Designing a nanobody against a clostridial DUF3791 protein

The target is a DUF3791 domain-containing protein from Clostridia, possibly a single domain of it. Its site combines a largely hydrophobic helical face, bordered by charged residues, with a nearby loop and its flanking helices.

Target sequence: MDIDKFSAILPMIVAAVTDKIATEYHLDENTAIEKLYSTQLYSYLEDEKTKVWHYSVDKLFDLYKTEIETGKLELPGY

Starting nanobody: EVQLVESGGGLVQAGGSLRLSCVASGIDIESHLIAWYRQPPGNERDWVATILGRYVLYADSVKGRFTVSRDNAKNTLYLQMNSLEPEDTATYYCWDLNTEIWGQGTLVTVSS

Modelled complex:
């Protein structure tokens, strides 16, 4: 994917992960996105250089759940 | 192992329609960012469209003429191409951002 497209792709990823959060935890969209924005996961996700945005939505959501449950972001394969 | 297999390409007259398929295995395409690309003869690959979940983004050159859809039960992505023009002639590929796997491509030829 061309790096110039990151600004268009990031909102898609955020929306898809937010949908998962809202569904799993029975939250409205605004509450779900606020919870996502407050995570360490999001700080990595919004930074193109971390390449965390390359993870699938299912993977990102698993990372989100782990961070919520344990208080720590656990990046795989490191 | 991850595979993407495109099909549905062929020869079509200008103004016509064609539907391409991209069948995925080894991944759940609903959770992956999948894109359609095309490579016109003798040229580089050009981005066509991207789908993630219920969200779709299109290149300006195809907006309004092409539609992406997905059948989760078949793990298949579709590209519906309407109002085809000779400049749409290309090999069409699906690509999975998350695994960086490309399909083998399916050739679309639009005759005037």
């Amino acid at each position: 994917m061309d790096i110039d497209k990151f600004s268009a792709i990031l909102p898609m990823i955020v929306a898809a992960v937010t949908d998962k959060i809202a569904t799993e935890y029975h939250l409205d969209e605004n509450t779900a996105i606020e919870k996502l924005y407050s995570t360490q996961l999001y700080s990595y996700l919004e930074d193109e250089k971390t390449k965390v945005w390359h993870y699938s939505v299912d993977k990102l959501f698993d990372l989100y759940k782990t961070e919520i449950e344990t208080g720590k972001l656990e990046l795989p394969g490191y | 192992e991850v595979q993407l297999v495109e099909s549905g390409g062929g020869l079509v007259q200008a103004g016509g329609s064609l539907r391409l398929s991209c069948v995925a295995s080894g991944i759940d395409i609903e959770s992956h960012l999948i894109a359609w690309y095309r490579q016109p003869p003798g040229n580089e690959r050009d981005w066509v469209a991207t789908i993630l979940g219920r969200y779709v983004l299109y290149a300006d050159s195809v907006k309004g003429r092409f539609t992406v859809s997905r059948d989760n039960a078949k793990n298949t992505l579709y590209l519906q191409m309407n109002s085809l023009e000779p400049e749409d002639t290309a090999t069409y590929y699906c690509w999975d951002l998350n695994t960086e796997i490309w399909g083998q491509g399916t050739l679309v030829t639009v005759s005037s």

Numbering runs sequentially along each chain, without an antibody scheme. The binder's CDR2 covers the helix around target M12, CDR1 reaches target I9 and S56 to D58, and CDR3 meets target W53 to S56. All structures and binding effects here come from computation rather than experiment.

Each round mutates the reference, meaning the best design so far. Residues belong to the binder unless marked as the target's.

1. T50S removes a methyl group from a CDR2 threonine that rests against target M12. The variant ranks lower than the starting design. It cannot be placed reliably on the target, so the explanation is tentative: the methyl may help enclose the methionine.

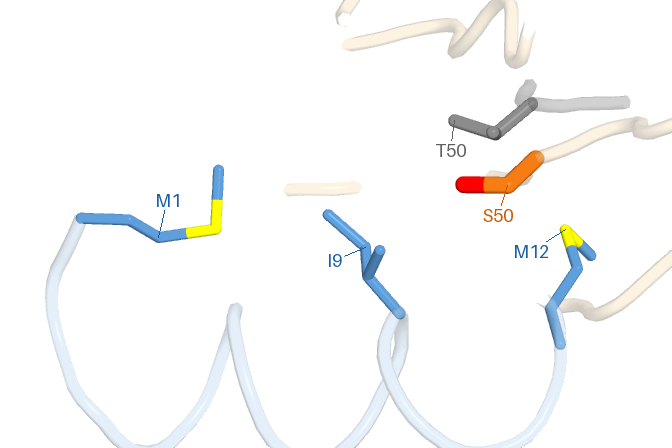
T50S with target M1, I9 and M12, showing the old side chain in gray, the new one in orange and target residues in blue. Throughout, dashed lines are the polar contacts of just the one model drawn; the description keeps to bonds found in a majority of the models.

2. L33D, I51F and L52F come together. L33 contacts target I9, I51 grazes target M12, and L52 sits among target M12, I13, A16 and V57. The combination is predicted to diminish binding, and no dependable complex emerges. A carboxylate facing a hydrophobic surface or crowding by the rings could be responsible.

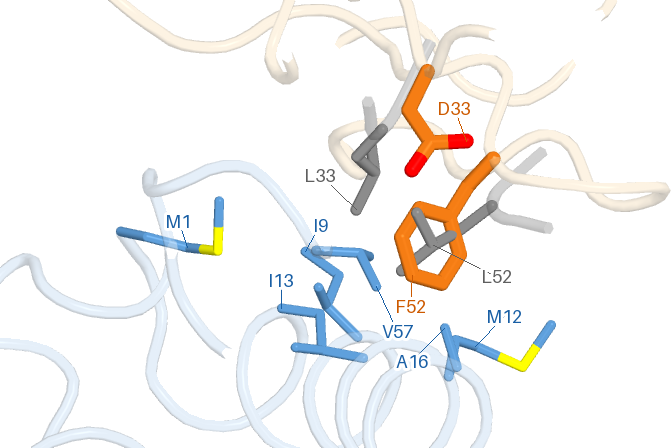
L52F and L33D with target M1, I9, M12, I13, A16 and V57.

3. This round combines S31Y, I51L and Y55R. S31 hydrogen-bonds to target D58 and the backbone of target V57, while I51 skims target M12. Binder Y55 lies against target A15 and hydrogen-bonds to target D19. These mutations are expected to hurt. The binding geometry is uncertain, though arginine may be a poor substitute for the flat ring.

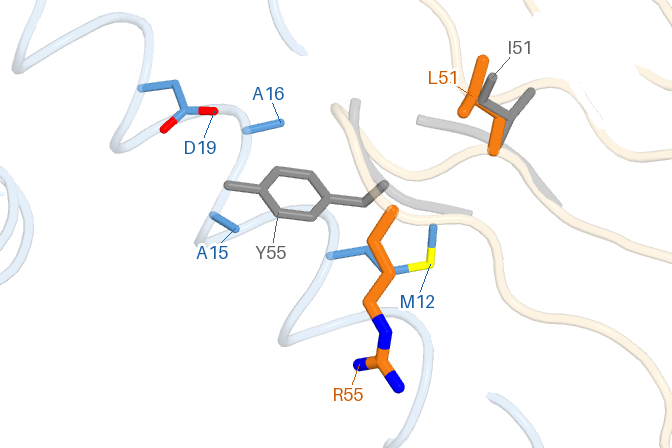
Y55R and I51L, overlaid on the earlier design's pose, with target M12, A15, A16 and D19.

4. L52M alters only the leucine that meets target M12, I13, A16 and V57. It ranks lower, and the starting design remains the reference. There is no trustworthy structure to inspect, but hydrophobicity alone seems insufficient here: a longer, more flexible chain may fit less well.

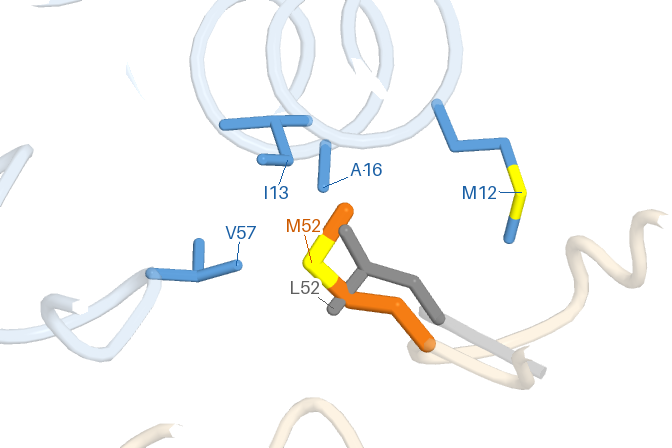
L52M with target M12, I13, A16 and V57.

5. S31D, I51V and G53A change the serine bonded to target V57 and D58, the isoleucine grazing target M12, and a glycine with no persistent contact. Together they are predicted to boost binding, and all three enter the reference. D31 keeps the backbone bond but puts negative charge near target D58. V51 and A53 only brush target M12 and A16, respectively, and N98 stops packing against target S56. These contacts do not explain the gain.

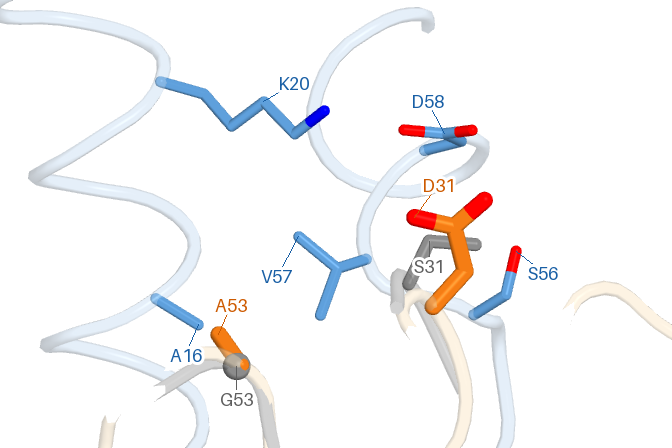
S31D and G53A with target A16, K20, S56, V57 and D58.

6. L33I swaps the CDR1 leucine touching target I9 for its isomer. The swap is expected to hurt. I33 contacts target I13 instead, suggesting that branching closer to the backbone steers the side chain away from a useful partner.

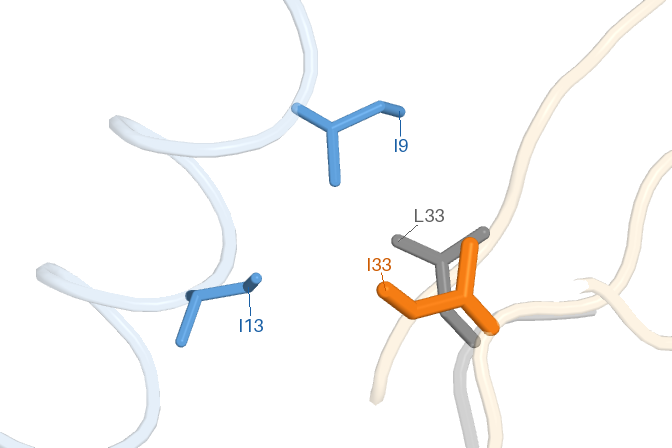
L33I with target I9 and I13.

7. Next come V51H, Y55P and N98K. V51 skims target M12, binder Y55 rests on target A15 and D19 and bonds to the latter, and N98 hydrogen-bonds to the backbone of target H54 and Y55. The variant ranks far lower, with no reliable placement. Proline lacks both ring aromaticity and a hydroxyl and may distort CDR2, although its effect is not isolated.

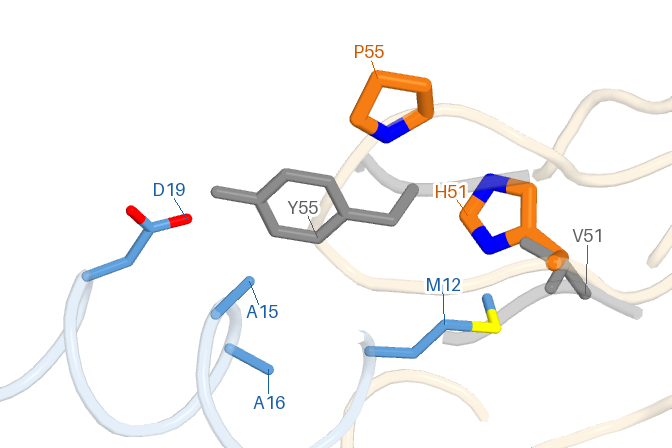
Y55P and V51H, overlaid on the earlier design's pose, with target M12, A15, A16 and D19.

8. D31Y, L33E and N98I replace the aspartate beside target V57 and D58, the leucine on target I9, and the asparagine bonded to the backbone of target H54 and Y55. The set is predicted to diminish binding greatly. Its contacts are unresolved, but glutamate plausibly suits the hydrophobic helix poorly, and an isoleucine side chain cannot form hydrogen bonds.

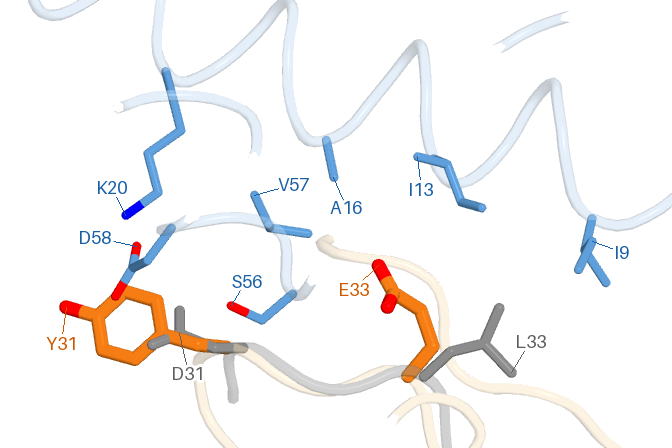
D31Y and L33E, overlaid on the earlier design's pose, with target I9, I13, A16, K20, S56, V57 and D58.

9. L52V shortens the side chain lying among target M12, I13, A16 and V57. This is expected to help, and V52 joins the reference. Valine retains only the contact with target M12, but H32 and N98 now meet target S56, and L97 meets target H54. A smaller residue probably lets the neighboring loops settle closer, so one residue's contacts can be a poor guide to the whole fit.

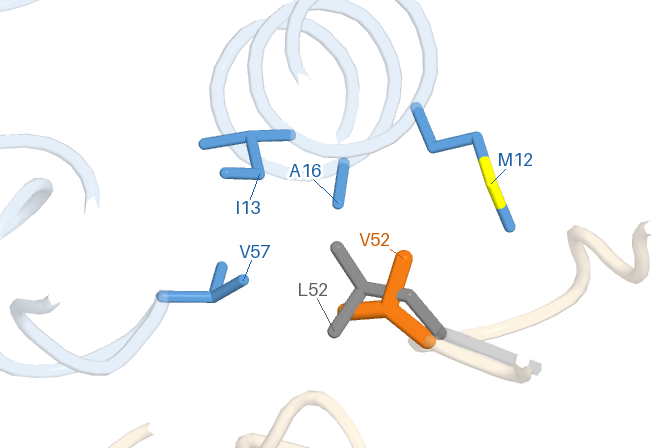
L52V with target M12, I13, A16 and V57.

10. The mutations are D31N, W95N and N98L. In the reference, D31 adjoins target V57 and D58 and forms a salt bridge with target K20. W95 has no lasting contact, and N98 bonds to the backbone of target H54 and Y55. The variant ranks lower. N31 trades the salt bridge for a hydrogen bond to target D58, L98 touches its partners without bonding, and N95 stays out of steady contact. Packing along the helix also shifts, with L33 leaving target I9. The lost polar interactions may outweigh the relief of charge repulsion.

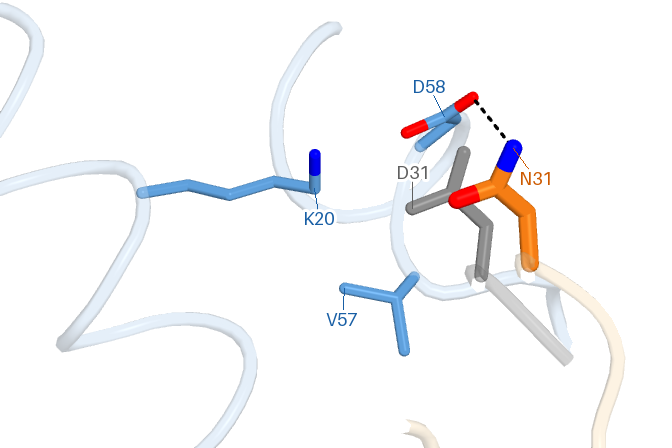
D31N with target K20, V57 and D58.

11. Y55F removes the hydroxyl from the binder tyrosine that lies on target A15 and D19 and hydrogen-bonds to that aspartate. The mutation is predicted to diminish binding sharply. The ring still covers target A15, A16 and D19, but the bond is gone. D31 also loses target K20 and H32 loses target S56, although E100 gains a bond to target H54. As the only chemical difference, the hydroxyl appears to be an important anchor.

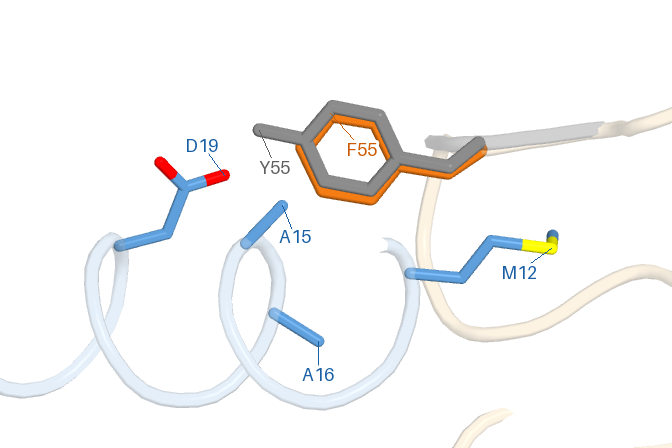
Binder Y55F with target M12, A15, A16 and D19.

12. D31W replaces the aspartate that pairs with target K20, bonds to the backbone of target V57 and sits near the like-charged target D58. The variant ranks far higher and becomes the reference. W31 keeps the backbone bond and spreads across target A16, K20, V57 and D58. V52 gains target A16, while L97 loses target H54. Broad packing and the removal of repulsion probably more than repay the lost salt bridge.

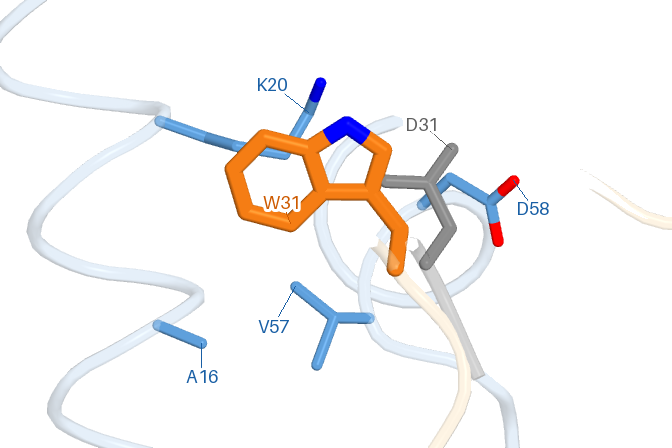
D31W with target A16, K20, V57 and D58.

13. V51I restores the original residue at a position that only grazes target M12. The ranking is essentially unchanged, so the reference keeps V51. Isoleucine makes the same marginal contact, which suggests that the extra carbon matters little.

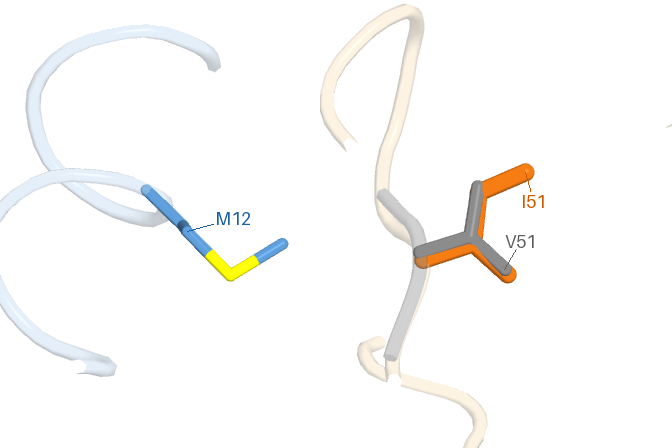
V51I with target M12.

14. W31Q puts glutamine in place of the ring spanning target A16, K20, V57 and D58. It is expected to hurt. Q31 keeps the backbone bond and adds hydrogen bonds to target K20 and the backbone of target D58, but packs only against that aspartate. Such bonds compete with water and probably cannot replace the surface that tryptophan buries.

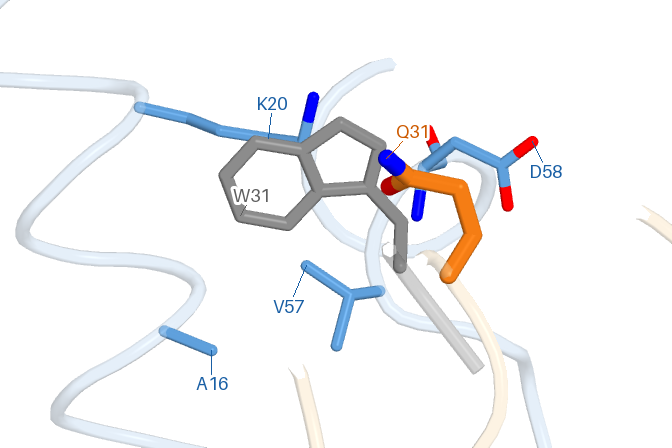
W31Q with target A16, K20, V57 and D58.

15. N98S shortens the CDR3 residue that bonds to the backbone of target H54 and Y55 and touches target S56. Predicted binding stays about level, and N98 is retained. Serine loses those bonds but rests against target Y55 and S56, while L97 regains target H54. The new packing may offset the loss.

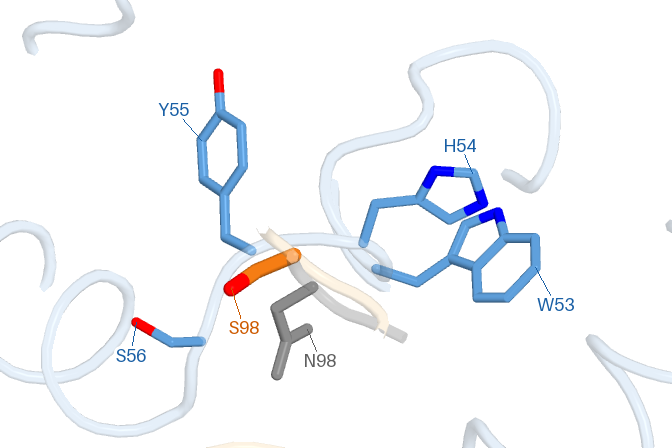
N98S with target W53, H54, Y55 and S56.

16. W31D, H32N and N98A alter the tryptophan covering target A16, K20, V57 and D58, the histidine on target S56, and the asparagine bonded to target H54 and Y55. This design ranks far lower. D31 recovers the salt bridge to target K20, along with the repulsion from target D58. N32 and A98 scarcely reach the target, and L33 and V52 lose target I9 and A16, respectively. Thinner packing across the interface is the likely cause.

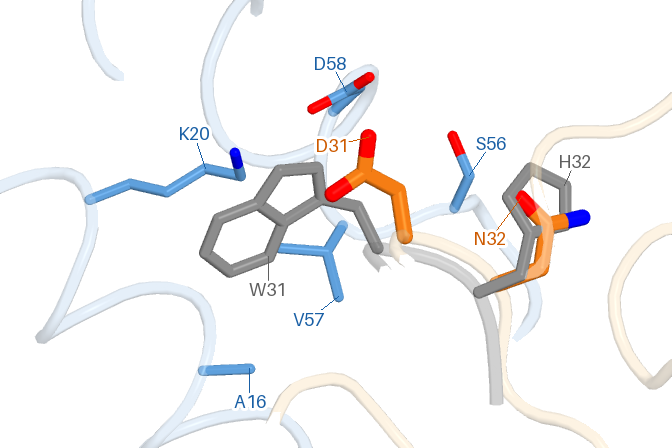
W31D and H32N with target A16, K20, S56, V57 and D58.

17. This round tests W31F, R54N and N98H. W31 spans target A16, K20, V57 and D58, R54 forms salt bridges with target D19 and E29, and N98 bonds to target H54 and Y55. The trio is expected to hurt badly, and its position on the target is uncertain. Losing the positive charge and shrinking the ring could both contribute.

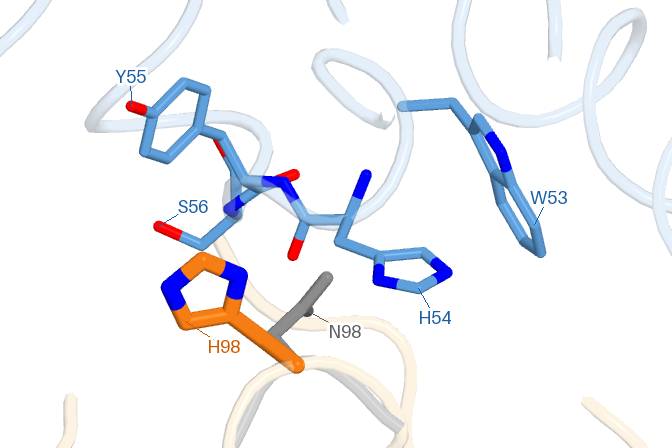
N98H, overlaid on the earlier design's pose, with target W53, H54, Y55 and S56.

18. W31N accompanies the reversions V51I and V52L. W31 covers target A16, K20, V57 and D58, V51 brushes target M12, and V52 contacts target M12, A16 and V57. The changes are predicted to diminish binding substantially. N31 hydrogen-bonds to target K20 but covers less surface, and I51 remains marginal. L52 reaches target I13 as L33 loses it, and binder Y55 leaves target A16. The result fits the earlier preferences for tryptophan at 31 and valine at 52.

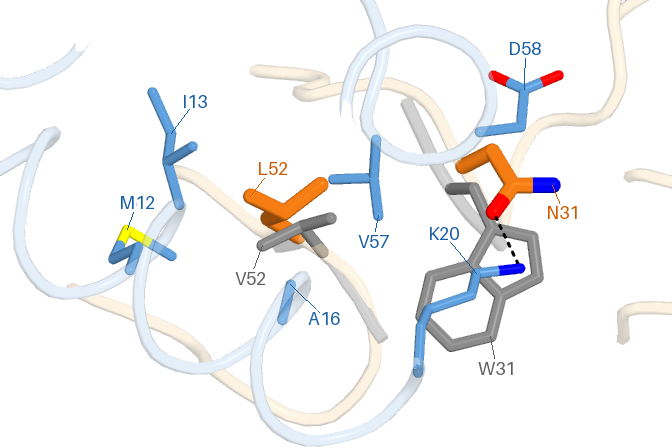
W31N and V52L with target M12, I13, A16, K20, V57 and D58.

19. H32K, V52K and R54H change the histidine on target S56, the valine among target M12, A16 and V57, and the arginine paired with target D19 and E29. The variant ranks far lower and yields no convincing arrangement. Lysine at 52 would probably bury a charge, while a mostly neutral histidine would struggle to keep the salt bridges.

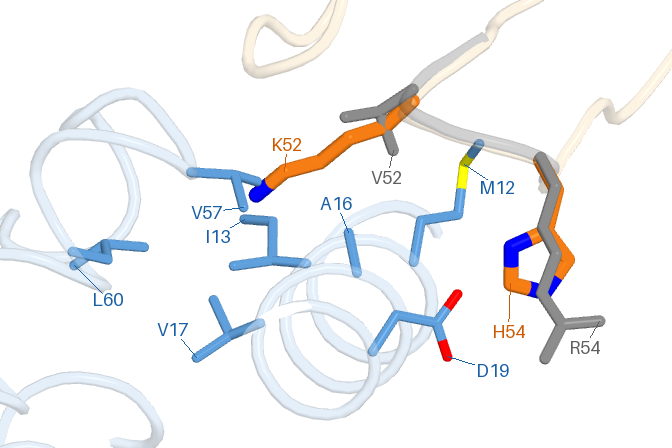
V52K and R54H, overlaid on the earlier design's pose, with target M12, I13, A16, V17, D19, V57 and L60.

The best design is the reference from round 12, carrying S31W, I51V, L52V and G53A relative to the start. It ranks far higher than the starting nanobody, and its interface is predicted with confidence.

Final sequence: EVQLVESGGGLVQAGGSLRLSCVASGIDIEWHLIAWYRQPPGNERDWVATVVARYVLYADSVKGRFTVSRDNAKNTLYLQMNSLEPEDTATYYCWDLNTEIWGQGTLVTVSS

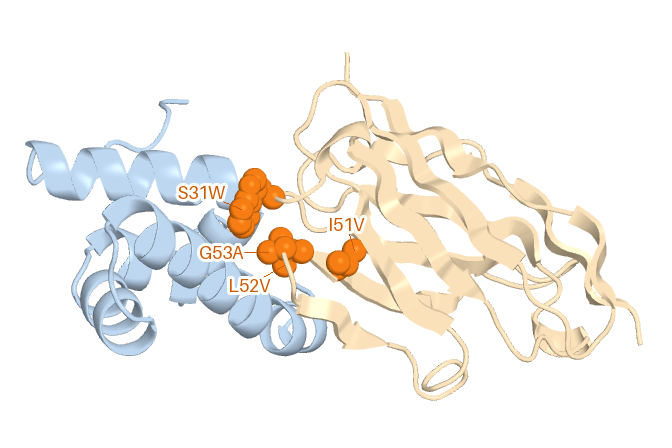
The whole final complex, with the target pale blue, the binder pale orange and side chains that differ from the start as orange spheres.

The predictions favor a binder that combines close hydrophobic fit with polar anchors, and single mutations give the clearest evidence. Position 31 favors tryptophan, lying across target A16, K20, V57 and D58. Other aromatics there appear only in lower-ranking combinations, so their own value is unknown. Position 52 favors compact valine over leucine or methionine, and binder position 55 favors tyrosine, with its hydroxyl directed at target D19. L33 against target I9 and I13, and T50 against target M12, are each preferred to a close chemical relative.

Around this core, R54 pairs with target D19 and E29 and H32 meets target S56, although neither is tested alone. Binder L57 and L97, never mutated, cover target M12 and W53, respectively. There is some freedom at 51, which accepts valine or isoleucine, and at 98, which accepts asparagine or serine. The predictions argue against trading W31 for a smaller polar residue, lengthening residue 52 or removing the hydroxyl of binder Y55. With less certainty, since the evidence comes from combined mutations, they also disfavor charges at 33 or 52 and the loss of R54.